The target was a tetratricopeptide repeat protein from Cyanobacteriota, possibly a single domain of it: MKNYIENELDNPKSWYSQAEILFNLGCYEEALAKCNETLTIQPDHYTAWVLRGSALTHLNCYPQALTSFEKALKIQPDDKTALLFKGLALHHLGRYKYAYTTYNQVLGTQKPSIWQKLIQLLQGLVHPSAVKLG

The starting binder was an antibody Fv: VH: QVQLVQSGGGLVKPGGSLRLSCAASGFIFFMYSLSWIRQAPGKGLEWVSDIKPIGGKKEYADFVKGRLTISRDNVKNSMYLHMNSLRVEDTAVYYCARLDVEEEVWGQGTLVTVSA VL: EIVMTQSPGTLSLSPGETATLSCRASQMLKYNYIAWYQQRRGQAPRLLIYGVSYRKTDTPDRFRGSGSGTDFILTISRLEPEDFAVYYCQYYSNNSYTFGQGTKLEIK

In silico complex, binder last:
Amino acid sequence: MKNYIENELDNPKSWYSQAEILFNLGCYEEALAKCNETLTIQPDHYTAWVLRGSALTHLNCYPQALTSFEKALKIQPDDKTALLFKGLALHHLGRYKYAYTTYNQVLGTQKPSIWQKLIQLLQGLVHPSAVKLG
Amino acid sequence: QVQLVQSGGGLVKPGGSLRLSCAASGFIFFMYSLSWIRQAPGKGLEWVSDIKPIGGKKEYADFVKGRLTISRDNVKNSMYLHMNSLRVEDTAVYYCARLDVEEEVWGQGTLVTVSA
Amino acid sequence: EIVMTQSPGTLSLSPGETATLSCRASQMLKYNYIAWYQQRRGQAPRLLIYGVSYRKTDTPDRFRGSGSGTDFILTISRLEPEDFAVYYCQYYSNNSYTFGQGTKLEIK
Repeated sequence: MKNYIENELDNPKSWYSQAEILFNLGCYEEALAKCNETLTIQPDHYTAWVLRGSALTHLNCYPQALTSFEKALKIQPDDKTALLFKGLALHHLGRYKYAYTTYNQVLGTQKPSIWQKLIQLLQGLVHPSAVKLG
Repeated sequence: QVQLVQSGGGLVKPGGSLRLSCAASGFIFFMYSLSWIRQAPGKGLEWVSDIKPIGGKKEYADFVKGRLTISRDNVKNSMYLHMNSLRVEDTAVYYCARLDVEEEVWGQGTLVTVSA
Repeated sequence: EIVMTQSPGTLSLSPGETATLSCRASQMLKYNYIAWYQQRRGQAPRLLIYGVSYRKTDTPDRFRGSGSGTDFILTISRLEPEDFAVYYCQYYSNNSYTFGQGTKLEIK
């Protein structure tokens, strides 16, 4: 039997789990690398796209983070977590109108006042002119 | 400045309940995991719970056994530890913390005393 | 379920000496996600070393982590007065953290 077979670090089935562990520890570059390995063999892995985007956000890599969240949303279009992170990426890219539109998708039309306050209280994530909607 | 400011705590009897609060400022709260760690008087550190970004997954140490519940309010930039069915062995200083290896932040600690 | 056991419980040394602190896992670790924390009296803990041997940016280079498998070591060279504190090893697995019971490094 080969020691290589007993080494979980080289097992493709464990690459996503390793990415999660590394992300939870704040090892974002290493987490990103494992996300990329996971997505090479399973390009429709929804949670790997979300994790990749989240790691890239922490690394201040906003264009690549946006791409990752868009890939995730193509698989699960109504995921509020992915939408919120997409909005954050758009805000950091200076695309404030699109960031606000994305946040409104999270809020839905049924509870606008609470979610609008959430956006404002996220410490100015949305450009001031975009929040002045009265 | 990045900080975690704790409140709550105090003296309760066995079987009692308490809510600890941890208010964050100076960083984008919803994108970080946050943790509770406790330290009994004269004892070592013991991890209690954490909560993943946004309304993320909650994790608990085995000793919690459903008695302690973590939650977060991303509007108020606050995390909570809801403590129920408290026991004498739950007596400790409770810390909230952001344990990101490059952006570590600890609250000042909150004493919880469980005594008859 | 994994227990991290530190030794010795107390280590008495003088400034300028080298401290060697041990942390042993109760079973072979699947991953080497080991960290070391320092806690000075009356303060919150602070991270020194993560991933067995990576120093956090503000950790002095006299702190060095090593080890693999079940045995991990923190070495503190040329002890300074501020290094006399309690040290905890910590393992991350199964979405949980496990701390050792601590080693108190005290001035002789």

Binder residues carry H: for the heavy chain or L: for the light, target residues have no prefix, and numbering is sequential along each chain. Nothing was measured in a lab; every structure and outcome was computed.

The site was largely helical. At the start, heavy-chain CDR1 lay against a hydrophobic patch around the target's Leu84, Phe85 and Leu88, with His58 alongside. Light-chain tyrosines covered Ile21, Leu22 and Leu25, while heavy-chain CDR3 met the loop at Gly26 and neighbouring Tyr28. Each design was compared with the parent, the best sequence up to that point.

Predicted affinity following L:Lys30Tyr/L:Tyr33Arg turned out far lower. In the parent, L:Lys30 had rested against Glu8, and L:Tyr33 against Ile21, Leu22 and Leu25. The variant could not be placed reliably, but a charged arginine was plausibly a poor replacement for a ring on that nonpolar surface.

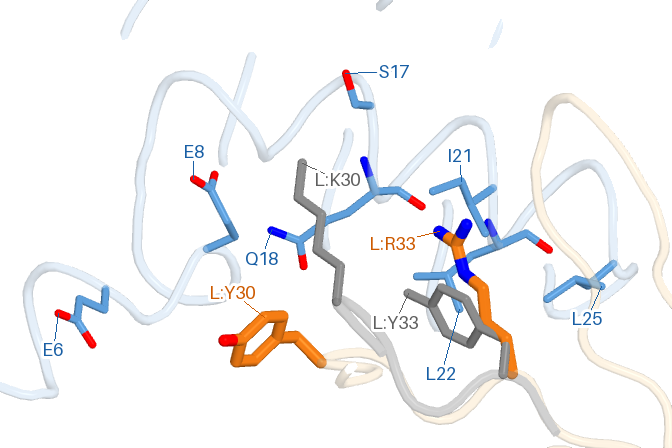
L:Lys30Tyr/L:Tyr33Arg overlaid on the parent's pose near Glu8, Ile21 and Leu25, with old side chains gray, new ones orange and target residues blue. Only one of the repeated predictions is pictured each time, with dashes for its possible hydrogen bonds; the text goes by what most predictions agree on, which may be fewer bonds.

With H:Phe30Tyr/H:Tyr32Asn built in, the target was expected to find the binder a much looser partner. H:Phe30 had nestled among Leu84, Phe85, Leu88, Leu122 and Leu125, and H:Tyr32 had leaned on His58. No trustworthy pose emerged, so either the added hydroxyl or the lost ring could have been responsible.

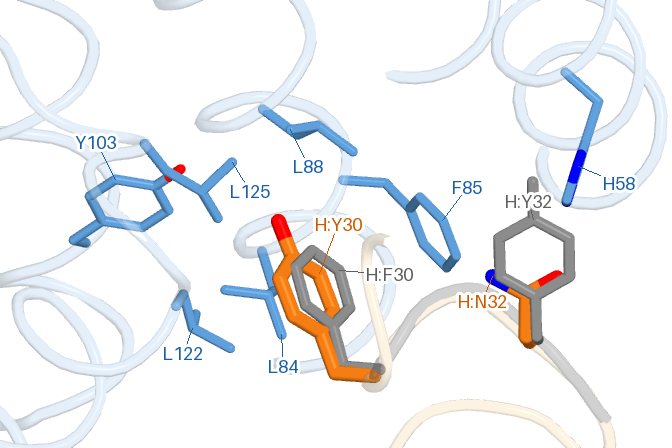
H:Phe30Tyr/H:Tyr32Asn overlaid on the parent's pose beside His58, Leu84, Phe85 and Leu88.

For H:Ile28Thr/H:Asp100His, modelled binding was higher, and this design became the parent. Threonine gave up most of the isoleucine's contact with Leu88 and Leu125, while histidine kept the aspartate's contact with Gly26 and hydrogen bond to Tyr28. The binder also shifted: H:Phe30 reached Leu121, H:Met31 reached Leu88, H:Ser33 bonded to Asn24, and H:Ile54 left Leu84 and Phe85 for Phe23, Leu51 and Ser54. The new seating may explain the gain, though neither swap could be credited alone.

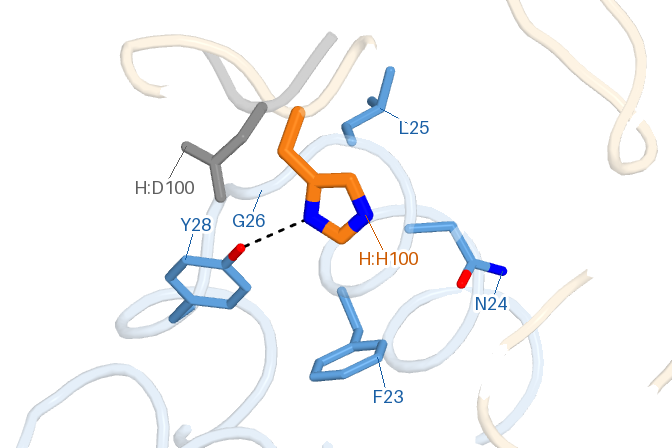
H:Asp100His beside Gly26 and Tyr28.

The H:Gly55Ala/L:Tyr33Asn variant, set against this parent, was a weaker binder by prediction. H:Ala55 only brushed Thr81, as glycine had. L:Asn33, however, merely grazed Ile21 where tyrosine had covered Ile21, Leu22 and Leu25, making lost hydrophobic packing the likelier cause.

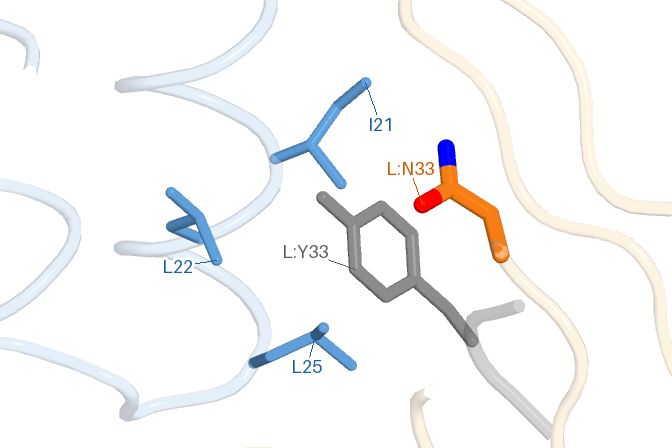
L:Tyr33Asn facing Ile21, Leu22 and Leu25.

Where H:Ile54Leu/L:Lys30Glu was made, computed affinity slipped. The pose moved, and leucine sat on Thr81, Leu84 and Phe85 instead of Phe23, Leu51 and Ser54. H:Phe30 lost Leu121, H:Lys57 lost a salt bridge to Glu20, and L:Glu30 did not keep even the lysine's faint touch on Leu9. Leucine's different branching may have favored a poorer seating.

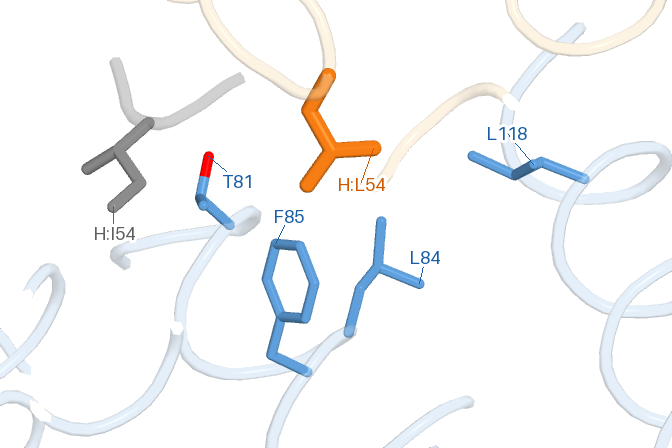
H:Ile54Leu near Thr81, Leu84 and Phe85, with the old binder laid onto the new pose.

Predicted affinity after H:Lys52Ile/L:Tyr97Leu came out essentially unchanged, and the parent was retained. The lysine's packing against Asn24 dwindled to a light touch, and the tyrosine's marginal contact with Asn24 vanished. Either these contacts mattered little or gains elsewhere, including a hydrogen bond from L:Asn94 to the Ser17 backbone, offset them.

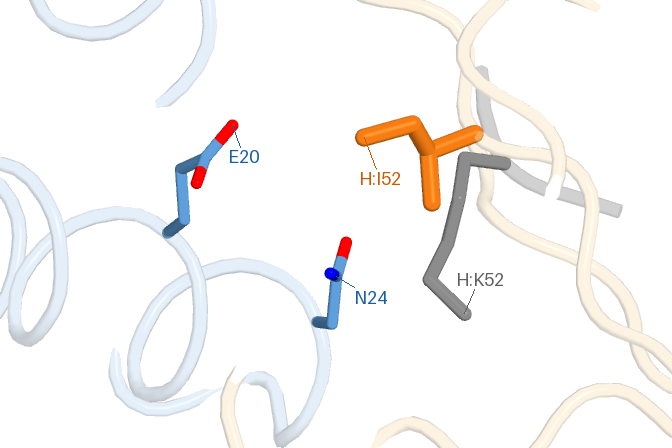
H:Lys52Ile next to Glu20 and Asn24.

Once L:Tyr92Phe/L:Asn95Tyr was introduced, the target was predicted to hold the binder far more loosely. L:Phe92 kept Leu25 but lost Ile21. L:Asn95 had hydrogen-bonded to Asn24, whereas the bulkier tyrosine found no stable contact. Both swaps altered polar groups near Asn24, and their effects could not be separated.

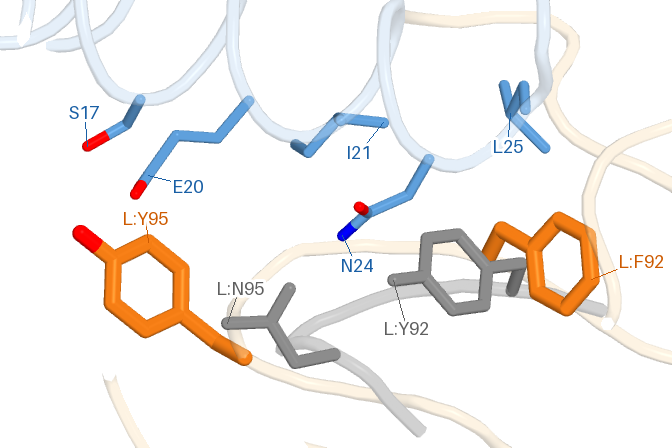
L:Tyr92Phe/L:Asn95Tyr around Ile21, Asn24 and Leu25.

For H:Phe27Gln/H:His100Val, computed binding was lower. Neither residue at H:27 engaged the target consistently. Valine could not make the histidine's hydrogen bond to Tyr28 and only skimmed the loop, which suggested that H:100 needed a polar side chain.

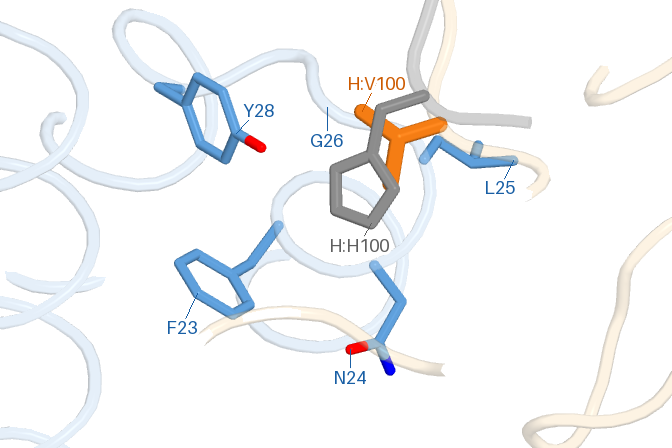
H:His100Val opposite Leu25, Gly26 and Tyr28.

The H:Pro53Ala/H:Gly56Asn variant was modelled as a stronger binder than the parent, and replaced it. The swapped side chains did not explain this: alanine had less contact with Phe23 than proline, and H:56 stayed clear of the target. Between them, however, the H:Gly55 backbone gained a hydrogen bond to Thr81. Exchanging proline and glycine changes the shapes a backbone can adopt, so the loop may have settled more favorably.

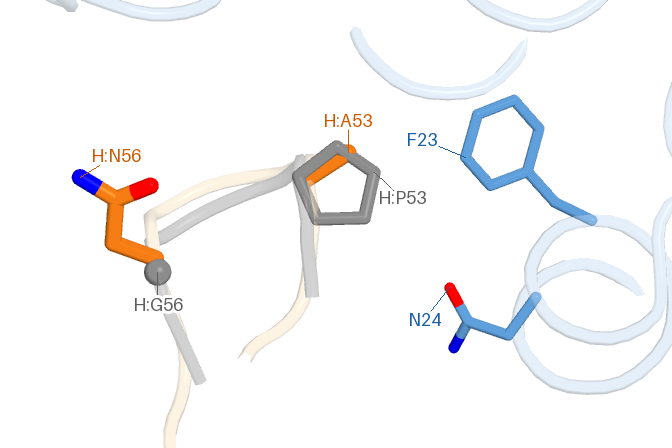
H:Pro53Ala/H:Gly56Asn near Phe23 and Asn24.

With H:Leu99Phe/L:Asn94Trp, predicted affinity fell. Tryptophan packed against Ile21, which asparagine had only grazed, while H:99 remained marginal. Elsewhere, H:Glu103 lost its hydrogen bond to Tyr28 and H:Ile54 lost Ser54. The added bulk apparently disturbed more than it contributed.

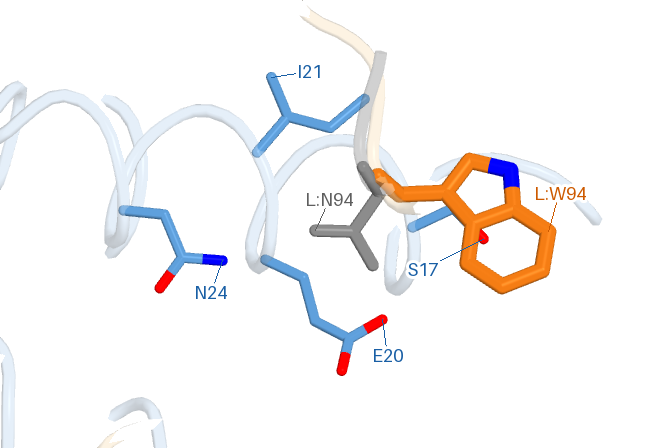
L:Asn94Trp beside Ile21 and Asn24.

Computed affinity following H:Phe30Tyr/H:Glu103Thr turned out much lower. Tyrosine bonded to the Leu84 backbone and kept Leu84 and Phe85, but surrendered Leu88 and Leu121. The shorter threonine lost the glutamate's bond to Tyr28. A second steep drop involving H:Tyr30 suggested that this hydrophobic patch disfavored a hydroxyl, although the swap was never tried alone.

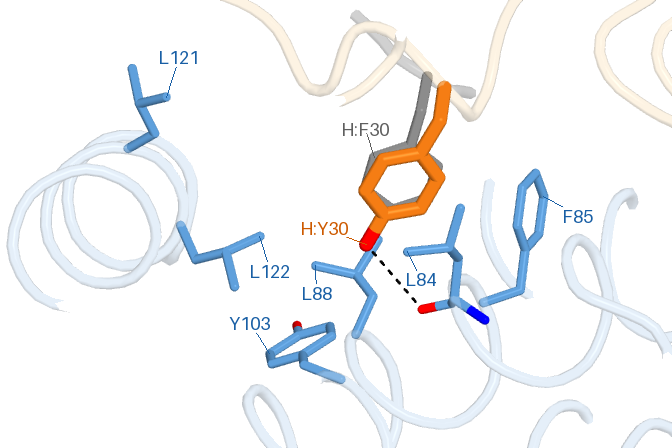
H:Phe30Tyr among Leu84, Phe85, Leu88 and Leu121.

Given H:Ile54Val/H:Glu103Gln, the target was expected to find the binder an about equally good partner, and the parent stayed. Valine, branched like isoleucine, lost Ser54 but held Phe23, Leu51 and Thr81. Glutamine preserved the bond to Tyr28, implying that reach and hydrogen bonding mattered more there than charge.

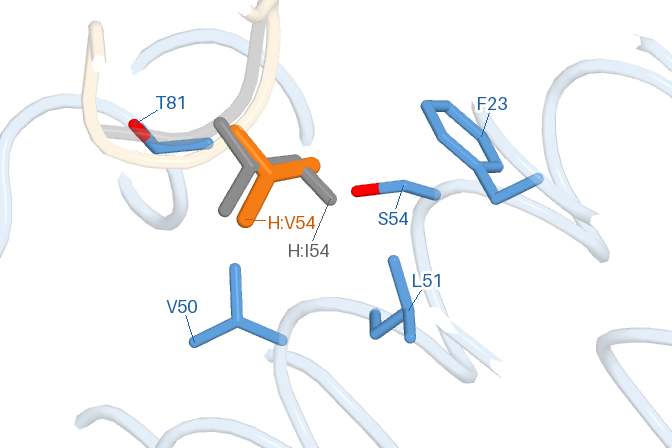
H:Ile54Val against Phe23, Leu51 and Thr81.

For H:Ser33Tyr/L:Tyr31Val, predicted binding was far lower. H:Tyr33 packed on Asn24 instead of hydrogen-bonding to it. L:Val31 abandoned the tyrosine's site on Leu9, Gln18 and Ile21 for Tyr4 and Ile5, and the H:Gly55 bond to Thr81 disappeared. A large residue replacing a small one, and the reverse, probably spoiled the fit on both chains.

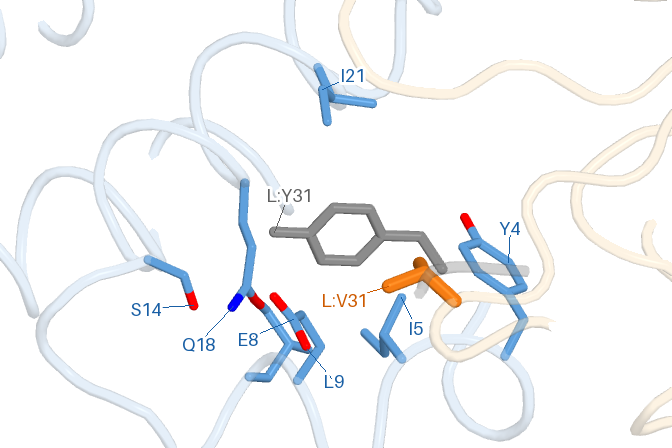
L:Tyr31Val near Tyr4, Ile5, Leu9, Gln18 and Ile21.

The H:Ile54Val/L:Tyr92Trp variant was computed to be roughly equivalent to the parent, which was kept. Valine again held Phe23 and Leu51, this time with Val50. Tryptophan lost Ile21 but still covered Asn24 and Leu25, so another large ring with a polar group seemed acceptable at L:92.

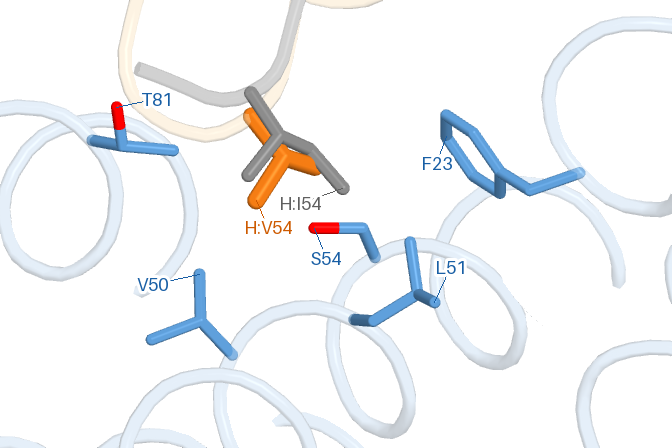
H:Ile54Val against Phe23, Val50 and Leu51.

Where H:Tyr32Arg/H:Ser33Asn was made, modelled affinity declined. Arginine stayed on His58 and added a hydrogen bond to Tyr28, asparagine kept the serine's bond to Asn24, and L:Tyr92 gained one to Asn24 too. Apart from L:Tyr31 losing Leu9, the contacts offered little explanation.

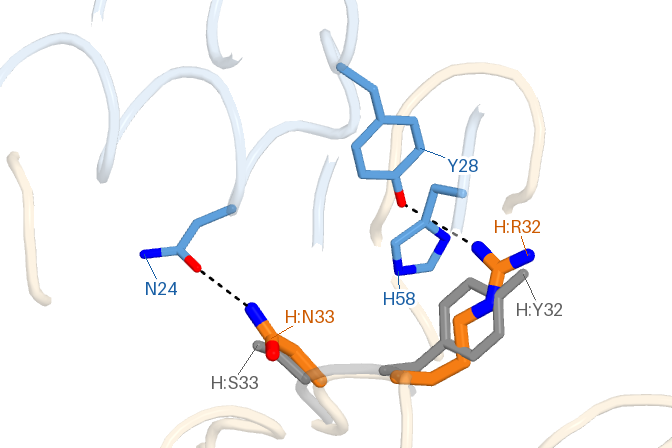
H:Tyr32Arg/H:Ser33Asn with Asn24, Tyr28 and His58.

Predicted affinity after H:Met31Leu/H:Ala53Trp came out lower. Leucine kept most of the methionine's contacts, including the backbone bond to His58, but no longer packed against that residue. Tryptophan took over Phe23, Leu51 and Ser54, while H:Ile54 left them for Phe85. The large ring seemed to displace a well-fitted neighbour.

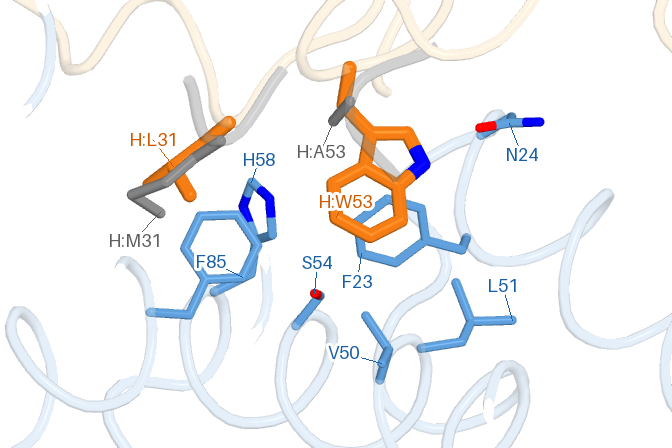
H:Met31Leu/H:Ala53Trp near Phe23, Leu51, Ser54, His58 and Phe85.

With H:His100Asn/L:Asn94Gly engineered in, the target was predicted to bind about as tightly as before, and the parent stood. Asparagine kept the Gly26 contact and the Tyr28 hydrogen bond, as aspartate and histidine had and valine had not. L:94 only grazed Ile21 either way. H:Ser33 lost its bond to Asn24 while L:Tyr92 gained one, perhaps in compensation.

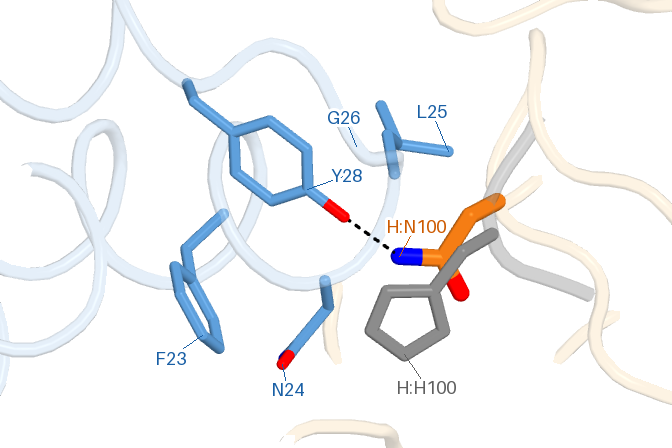
H:His100Asn beside Gly26 and Tyr28.

The best design overall carried H:Ile28Thr/H:Pro53Ala/H:Gly56Asn/H:Asp100His, and was predicted to bind far better than the start, with a confidently modelled interface: VH: QVQLVQSGGGLVKPGGSLRLSCAASGFTFFMYSLSWIRQAPGKGLEWVSDIKAIGNKKEYADFVKGRLTISRDNVKNSMYLHMNSLRVEDTAVYYCARLHVEEEVWGQGTLVTVSA VL: EIVMTQSPGTLSLSPGETATLSCRASQMLKYNYIAWYQQRRGQAPRLLIYGVSYRKTDTPDRFRGSGSGTDFILTISRLEPEDFAVYYCQYYSNNSYTFGQGTKLEIK

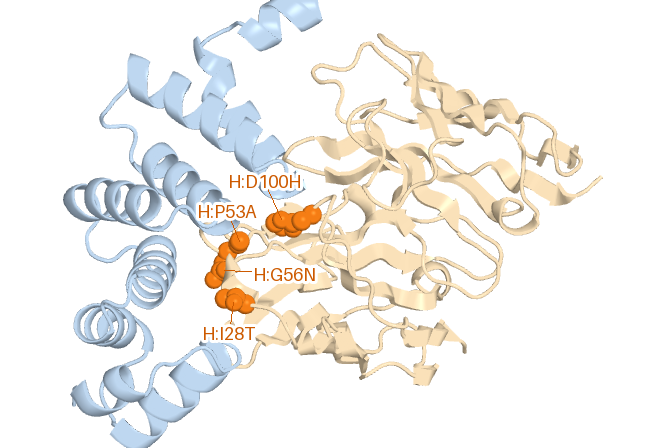
The whole final complex, with the target pale blue, the binder pale orange and side chains that differ from the start as orange spheres.

Because swaps came in pairs, lessons about single positions remain inferences. The predictions favored hydrophobic cover for the target's nonpolar patches: phenylalanine at H:30 and methionine at H:31 over Phe85 and Leu88, isoleucine or valine at H:54 against Phe23 and Leu51, and tyrosines at L:31 and L:33 around Ile21. They also favored keeping tyrosine at H:32 against His58, and tyrosine or tryptophan at L:92 over Asn24 and Leu25.

At the polar spots, the predictions favored hydrogen-bond partners for Tyr28, with histidine or asparagine at H:100 and glutamate or glutamine at H:103. Near Asn24 they favored keeping H:Ser33 and L:Asn95, and in heavy-chain CDR2 they favored H:Ala53 and H:Asn56 flanking a glycine whose backbone reached Thr81. They argued against a hydroxyl at H:30, leucine at H:54, loss of the light-chain CDR1 rings, and bulky aromatics at H:33, H:53, L:94 or L:95. An added contact was no guarantee of higher predicted affinity, especially when it came at the cost of existing ones.